Scientist: The site on this DUF6303 family protein pairs an alanine-rich helix, which offers little to grip, with a strand whose backbone can take hydrogen bonds, and charged residues flank both. How does a nanobody fit all three kinds of chemistry?

The target is: MNARTLTAQFSSNGGAWRLYVVVPGAPDWPAFRWESTDSVPAVAERRAVLAALGFEPLAGAEWSWTEDSQDPDDDSTPPVLIAALPVREAVPV

The starting nanobody is: QVQLQESGGGLVQAGGSLRLSCAASGSLSSRYLEGWYRQAPGKEREFVATINGGGRIVYADSVKGRFTISRDNAKNTVYLQMNSLKPEDTAVYYCAVLEVSYSINRDSEYYWGQGTQVTVSS

Predicted starting complex, target first:
Amino acid sequence: MNARTLTAQFSSNGGAWRLYVVVPGAPDWPAFRWESTDSVPAVAERRAVLAALGFEPLAGAEWSWTEDSQDPDDDSTPPVLIAALPVREAVPV
Amino acid sequence: QVQLQESGGGLVQAGGSLRLSCAASGSLSSRYLEGWYRQAPGKEREFVATINGGGRIVYADSVKGRFTISRDNAKNTVYLQMNSLKPEDTAVYYCAVLEVSYSINRDSEYYWGQGTQVTVSS
């Protein structure tokens, strides 16, 4: 039986950072949006948000940053920076 | 609607200790962070420590080992024990409750206290 590994993603939308867990097949995903700020939420704060959403990073995992397109059919759109982290559902504390 | 009341701030010499309290009233959803943020003059508000509804605790690296967060569920109160204080810990400390969502399309809710001043003299 496959482990229940999911992906958390962390990206900015209009100067406001958001973190969400991609749940394949679900119409909505657990998420948190920070208020707009000039700084990137620290790794420790992202970890606190993941725990509140009910998830934890896989052992030894670190955030991976990539550049993506806002519109893959329109090369004139600015790139988007997005971070990804493998996570699993947290065991109750 | 959540209402937060901080207490315990003050003036202390470097190396000293203070204990902050945050009493919460109102109702919370099932998924939230309670904790502390701080803001020094001319700087952005920064994360200090949180405890979630399930009891998991996270600290900022700058305070790890010196600060301890705890919660008394009977009093609906969160505490921040601050030891080995340094002048760079000088800030207004805010109690916060941050509610998370099961929906990527819904805004998160923030609840802040009024703040309590902590001043660490050298």

Colleague: Initially, its CDR3 loop runs along the strand, while CDR1, CDR2 and the framework cover the helix. All structures and binding effects here are predictions from modelled interfaces, not measurements. Numbering is sequential along each chain, rather than by an antibody scheme.

Scientist: Call the best design so far the parent sequence. Would a candidate with binder mutations Arg31 to Trp and Ser103 to Ala bind less well than it?

Colleague: Yes, less well, by prediction. In the parent, CDR1's Arg31 hydrogen-bonds to the backbone of target Leu53, and CDR3's Ser103 to target Asp28. The candidate cannot be placed reliably, so its contacts are unknown. Tryptophan may be too bulky there, but this pair cannot separate the two mutations.

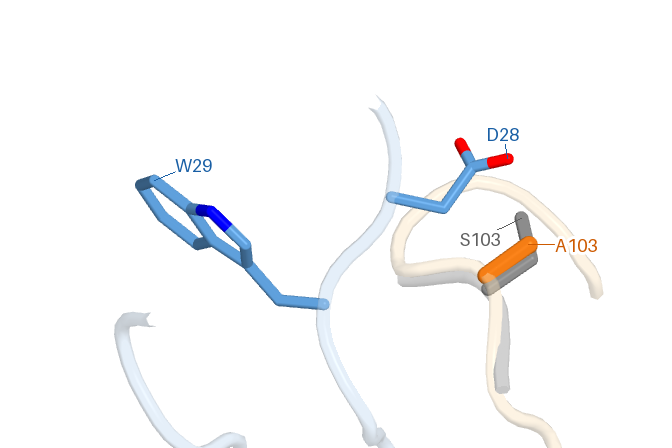
Ser103 to Ala beside target Asp28 and Trp29, with the old side chain gray, the new one orange and target residues blue. The close-ups each come from a single predicted structure, whose polar contacts are dashed; the description keeps to bonds found in a majority of the models.

Scientist: Does Leu33 to Ile, in CDR1, make a better binder?

Colleague: No, a worse one is predicted. Leucine rests against the target helix at Ala48, Val49 and Ala52, and the isoleucine candidate has no dependable pose. Isoleucine is equally hydrophobic but branches nearer the backbone, which may fit poorly here.

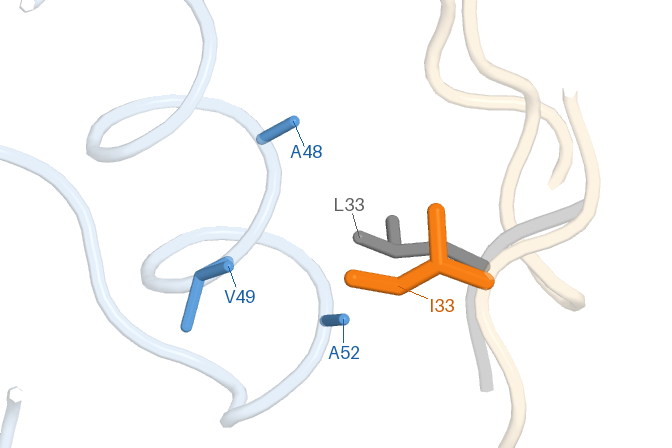
Leu33 to Ile beside target Ala48, Val49 and Ala52.

Scientist: Would Asn52 to Ser with Tyr102 to Pro change how the nanobody binds?

Colleague: Yes, it is predicted to bind more strongly, and this becomes the parent sequence. In CDR2, serine gives up asparagine's hydrogen bond to the backbone of target Ala51, while binder Val58 gains contact with target Arg47. Proline, like tyrosine, only grazes target Asp28, Trp29 and Pro30. It might stiffen CDR3, but neither mutation can be credited alone.

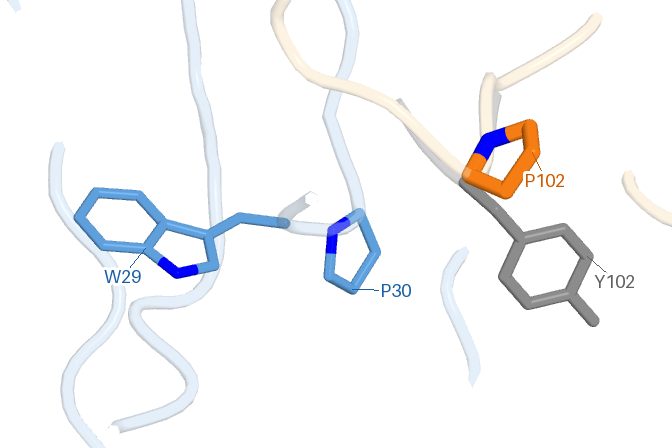
Tyr102 to Pro beside target Trp29 and Pro30.

Scientist: How does a candidate with Gly53 to Ser compare with that parent?

Colleague: It binds more tightly in the model and is carried forward. Neither residue at this CDR2 position keeps contact with the target, but neighboring Ser52 now packs against target Ala52. Serine is less flexible than glycine, so it may steady the loop.

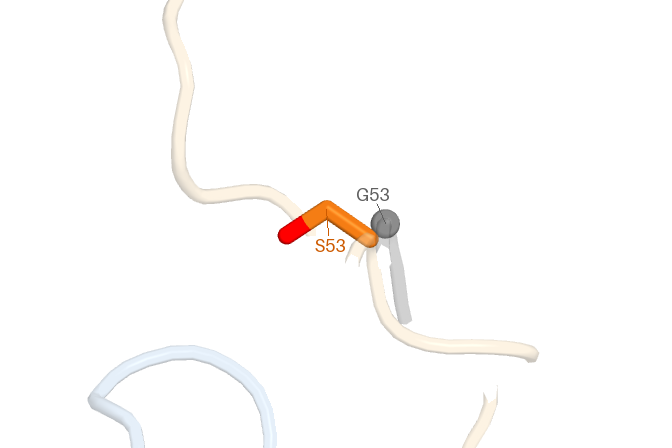
Gly53 to Ser, with no target residue close enough to draw.

Scientist: Do Ser101 to Val and Asn105 to His, both in CDR3, strengthen the hold?

Colleague: No, predicted binding gets much weaker. Ser101 forms a backbone-to-backbone hydrogen bond with target Ala31, which disappears with valine. Histidine, like asparagine, merely brushes the target near Asp28. Binder Ile104 gains a backbone bond to that aspartate, but Ser103 stops packing on it, and binder Ser52 stops packing on target Ala51.

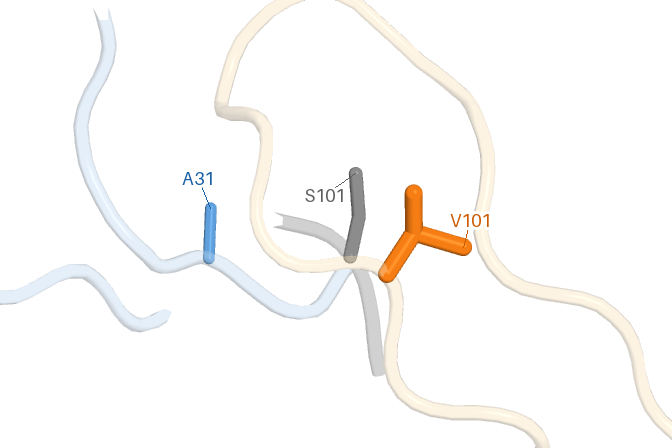
Ser101 to Val beside target Ala31.

Scientist: Is binding enhanced by Ser101 to Val alone?

Colleague: No, it is greatly diminished in the prediction, so valine is sufficient for the damage. The same contacts vanish, and new bonds from binder Ile104 and Asn105 to target Asp28 do not compensate. Valine has the same backbone groups as serine, so its branched side chain probably pushes them out of alignment with the strand.

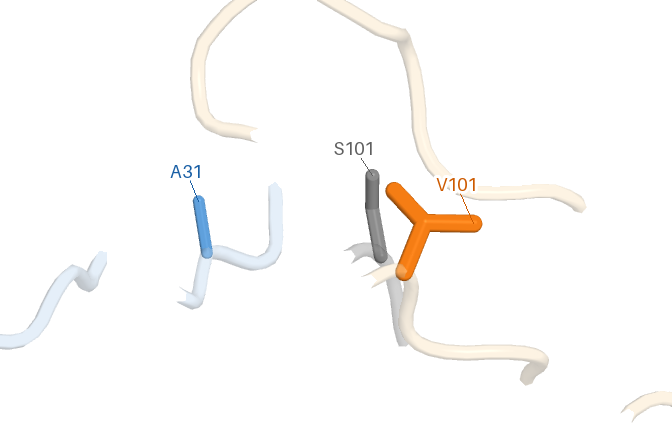
Ser101 to Val beside target Ala31.

Scientist: Would a candidate with Ser108 to Arg bind less well than the parent?

Colleague: Yes, far less well, the model suggests. This CDR3 serine nestles against target Phe32 and Arg33 and hydrogen-bonds to the latter's backbone. No trustworthy pose emerges with arginine. A long, positive side chain may be both crowded and repelled by the target's arginine.

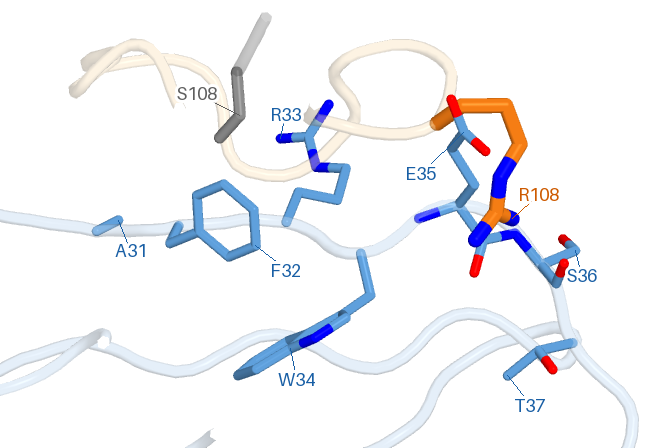
Ser108 to Arg, laid onto the parent's pose, beside target Ala31 through Thr37.

Scientist: Do Gly54 to Lys and Val100 to Ile make a better binder?

Colleague: No, the prediction is for a much worse one. CDR2's Gly54 hardly reaches target Val93, whereas CDR3's Val100 sits against target Phe32, Ala52 and Leu53, bridging strand and helix. The candidate's placement is uncertain. Isoleucine could overfill that hydrophobic junction, though the lysine could also be responsible.

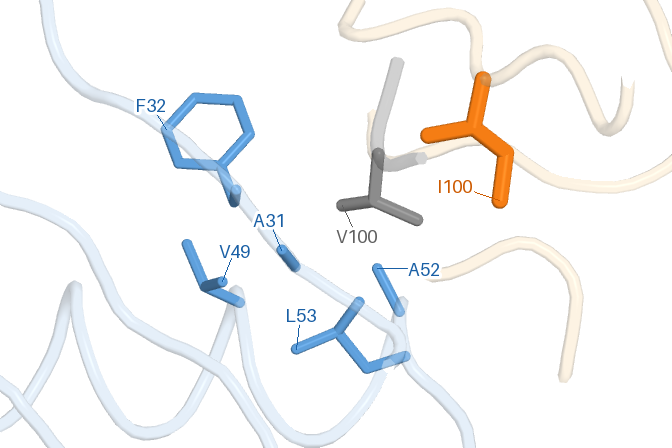
Val100 to Ile, laid onto the parent's pose, beside target Ala31, Phe32, Val49, Ala52 and Leu53.

Scientist: Would Val58 to Pro leave binding any different?

Colleague: Yes, it is expected to be far weaker. This CDR2 valine lies on the target helix at Ala44, Arg47 and Ala48, and with proline the complex cannot be modelled confidently. Proline lacks a backbone amide hydrogen and restricts the chain, so it may distort the segment facing the helix.

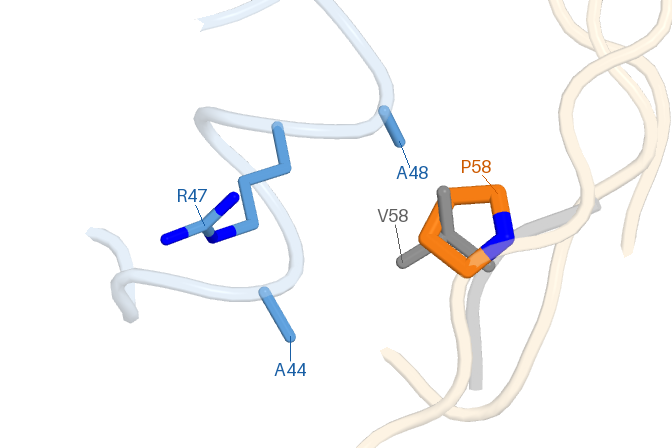
Val58 to Pro beside target Ala44, Arg47 and Ala48.

Scientist: Describe how a candidate with Ser52 to Ala and Leu98 to Val compares.

Colleague: Its computed binding is much weaker than the parent's. Yet the new alanine still meets target Ala51 and Ala52, and the CDR3 valine still meets target Phe32. Binder Tyr110 loses contact with target Trp34, but the contacts do not really explain so large a drop.

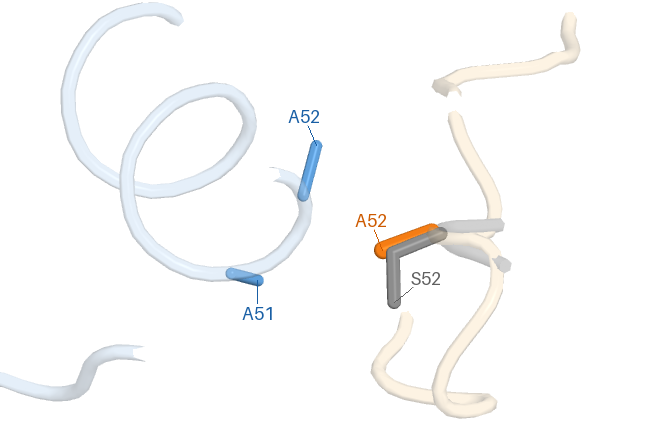
Ser52 to Ala beside target Ala51 and Ala52.

Scientist: Do Leu33 to Ala and Tyr110 to Ser strengthen the hold?

Colleague: Yes, they strengthen predicted binding, and both enter the parent sequence. Alanine gives up most of leucine's contact with the helix. Serine only skims target Phe32, where the CDR3 tyrosine covered Phe32, Trp34 and Glu35. Binder Thr50 gains contact with target Ala48, while binder Ser52 and Arg56 stop packing on target Ala52 and Val93, respectively. Smaller side chains may let the surfaces settle differently, but the contacts alone do not account for the gain.

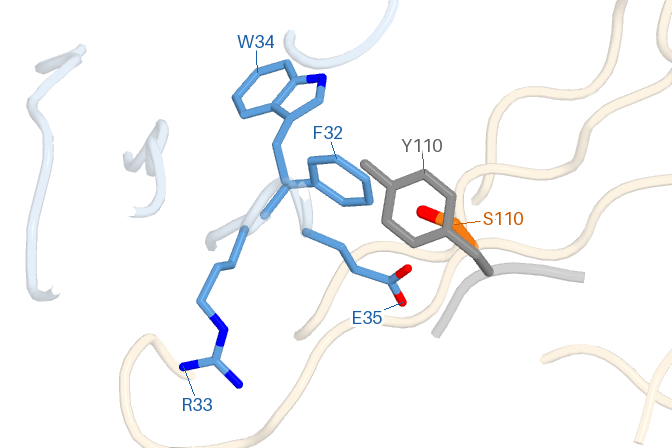
Tyr110 to Ser beside target Phe32, Arg33, Trp34 and Glu35.

Scientist: Is binding enhanced by Ser101 to Gly with Asp107 to Val?

Colleague: No, it is sharply diminished in the model. Glycine keeps the backbone bond to target Ala31, but valine cannot replace the salt bridge from CDR3's Asp107 to target Arg33. That lost charge pair is a plausible cause, although glycine might also loosen the loop.

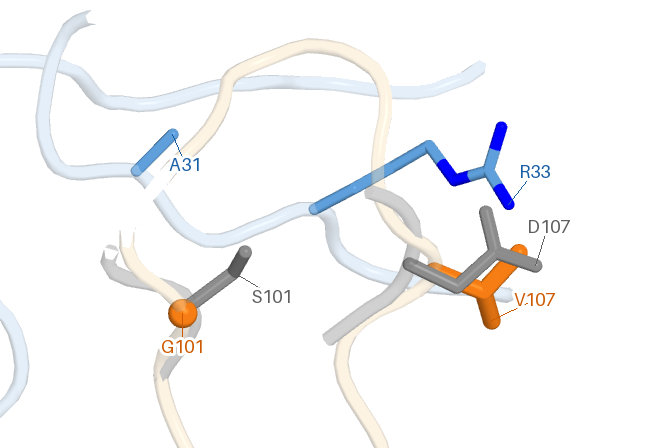
Ser101 to Gly and Asp107 to Val beside target Ala31 and Arg33.

Scientist: Would a candidate with Arg31 to Leu and Arg56 to Ser bind less well?

Colleague: Yes, weaker binding is predicted. Leucine cannot make Arg31's hydrogen bond to target Leu53. CDR2's Arg56 forms a salt bridge with target Glu56, rests on target Ala90 and bonds to the backbone of target Val91. Serine, short and uncharged, does none of this. Either mutation could contribute.

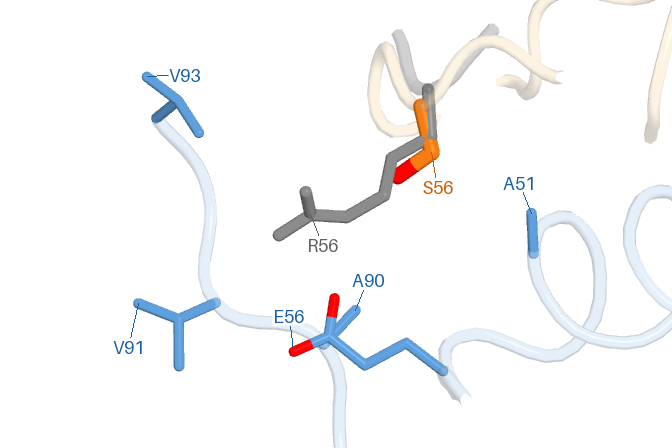
Arg56 to Ser beside target Ala51, Glu56, Ala90, Val91 and Val93.

Scientist: Does Ser103 to Ala alone make a better binder?

Colleague: No, its predicted binding is about the same, and the parent stays. Alanine loses the hydrogen bond to target Asp28 but still packs there, and binder Ile104 gains contact with target Trp29. The bond seems dispensable, which points to Arg31 to Trp as the first candidate's problem, though that parent differed.

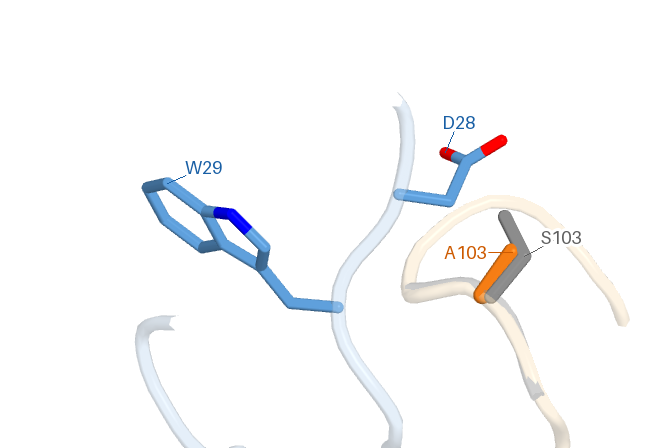
Ser103 to Ala beside target Asp28 and Trp29.

Scientist: Would Gly55 to Phe with Arg56 to Tyr alter binding?

Colleague: Yes, the model has it binding more weakly. Glycine lightly touches target Val93, and phenylalanine finds no stable partner. Tyrosine leans on target Ala51 but forfeits arginine's salt bridge and backbone bond, and binder Arg31 loses its bond to target Leu53. Both candidates lacking Arg56 fare worse, suggesting its charge and reach matter, though neither isolates it.

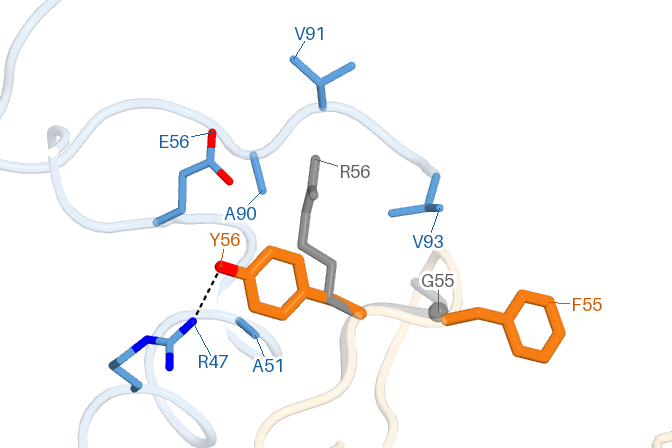
Arg56 to Tyr and Gly55 to Phe beside target Arg47, Ala51, Glu56, Ala90, Val91 and Val93.

Scientist: How does a candidate with Arg31 to Gly and Gly54 to His compare?

Colleague: It is predicted to bind much as the parent does, so neither mutation is kept. Glycine drops the bond to target Leu53, and histidine makes only glancing contact with target Ala51, Ala52, Gly54 and Val93. Binder Arg31 therefore looks replaceable, unless the histidine offsets its loss.

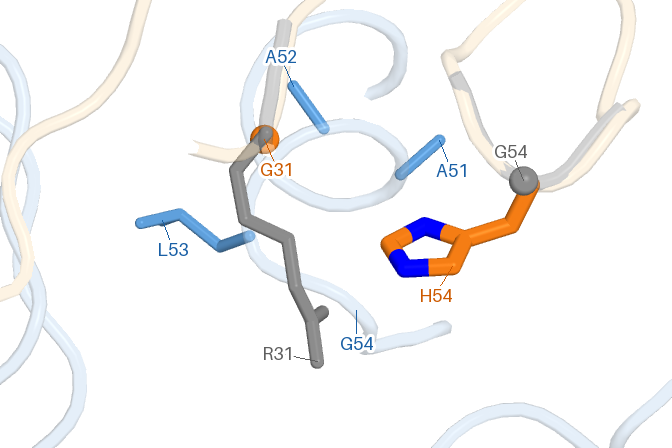
Gly54 to His and Arg31 to Gly beside target Ala51, Ala52, Leu53 and Gly54.

Scientist: Which design comes out best overall?

Colleague: The one carrying Leu33 to Ala, Asn52 to Ser, Gly53 to Ser, Tyr102 to Pro and Tyr110 to Ser. It has a confidently modelled interface and is predicted to bind far better than the starting nanobody.

Its sequence is: QVQLQESGGGLVQAGGSLRLSCAASGSLSSRYAEGWYRQAPGKEREFVATISSGGRIVYADSVKGRFTISRDNAKNTVYLQMNSLKPEDTAVYYCAVLEVSPSINRDSESYWGQGTQVTVSS

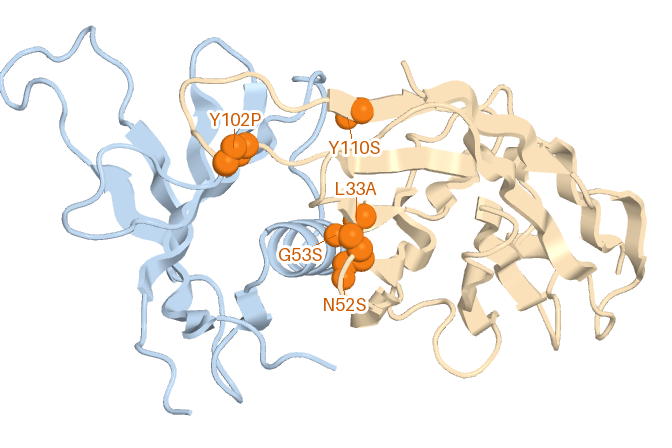
The whole final complex, with the target pale blue, the binder pale orange and side chains that differ from the start as orange spheres.

Scientist: So what does this target want from a binder?

Colleague: The predictions favor a close fit along its strand, with backbone hydrogen bonds from binder Ser101 and Ile104 to target Ala31 and Trp29, a small polar residue at binder 108, and hydrophobic Leu98 and Val100 against target Phe32. On the helix, they favor keeping binder Val58, alongside framework Phe47 and the bond from Tyr37 to target Glu45, which no candidate tests. At the edges, they appear to favor opposite charges: binder Asp107 for target Arg33, and binder Arg56 for target Glu56.

They also favor serine at binder 53 and, as pairs, Ser52 with Pro102 and Ala33 with Ser110. They argue against isoleucine at binder 33, proline at 58, valine at 101 and arginine at 108. Here, shape and loop geometry seem to count for more than added bulk or keeping every hydrogen bond.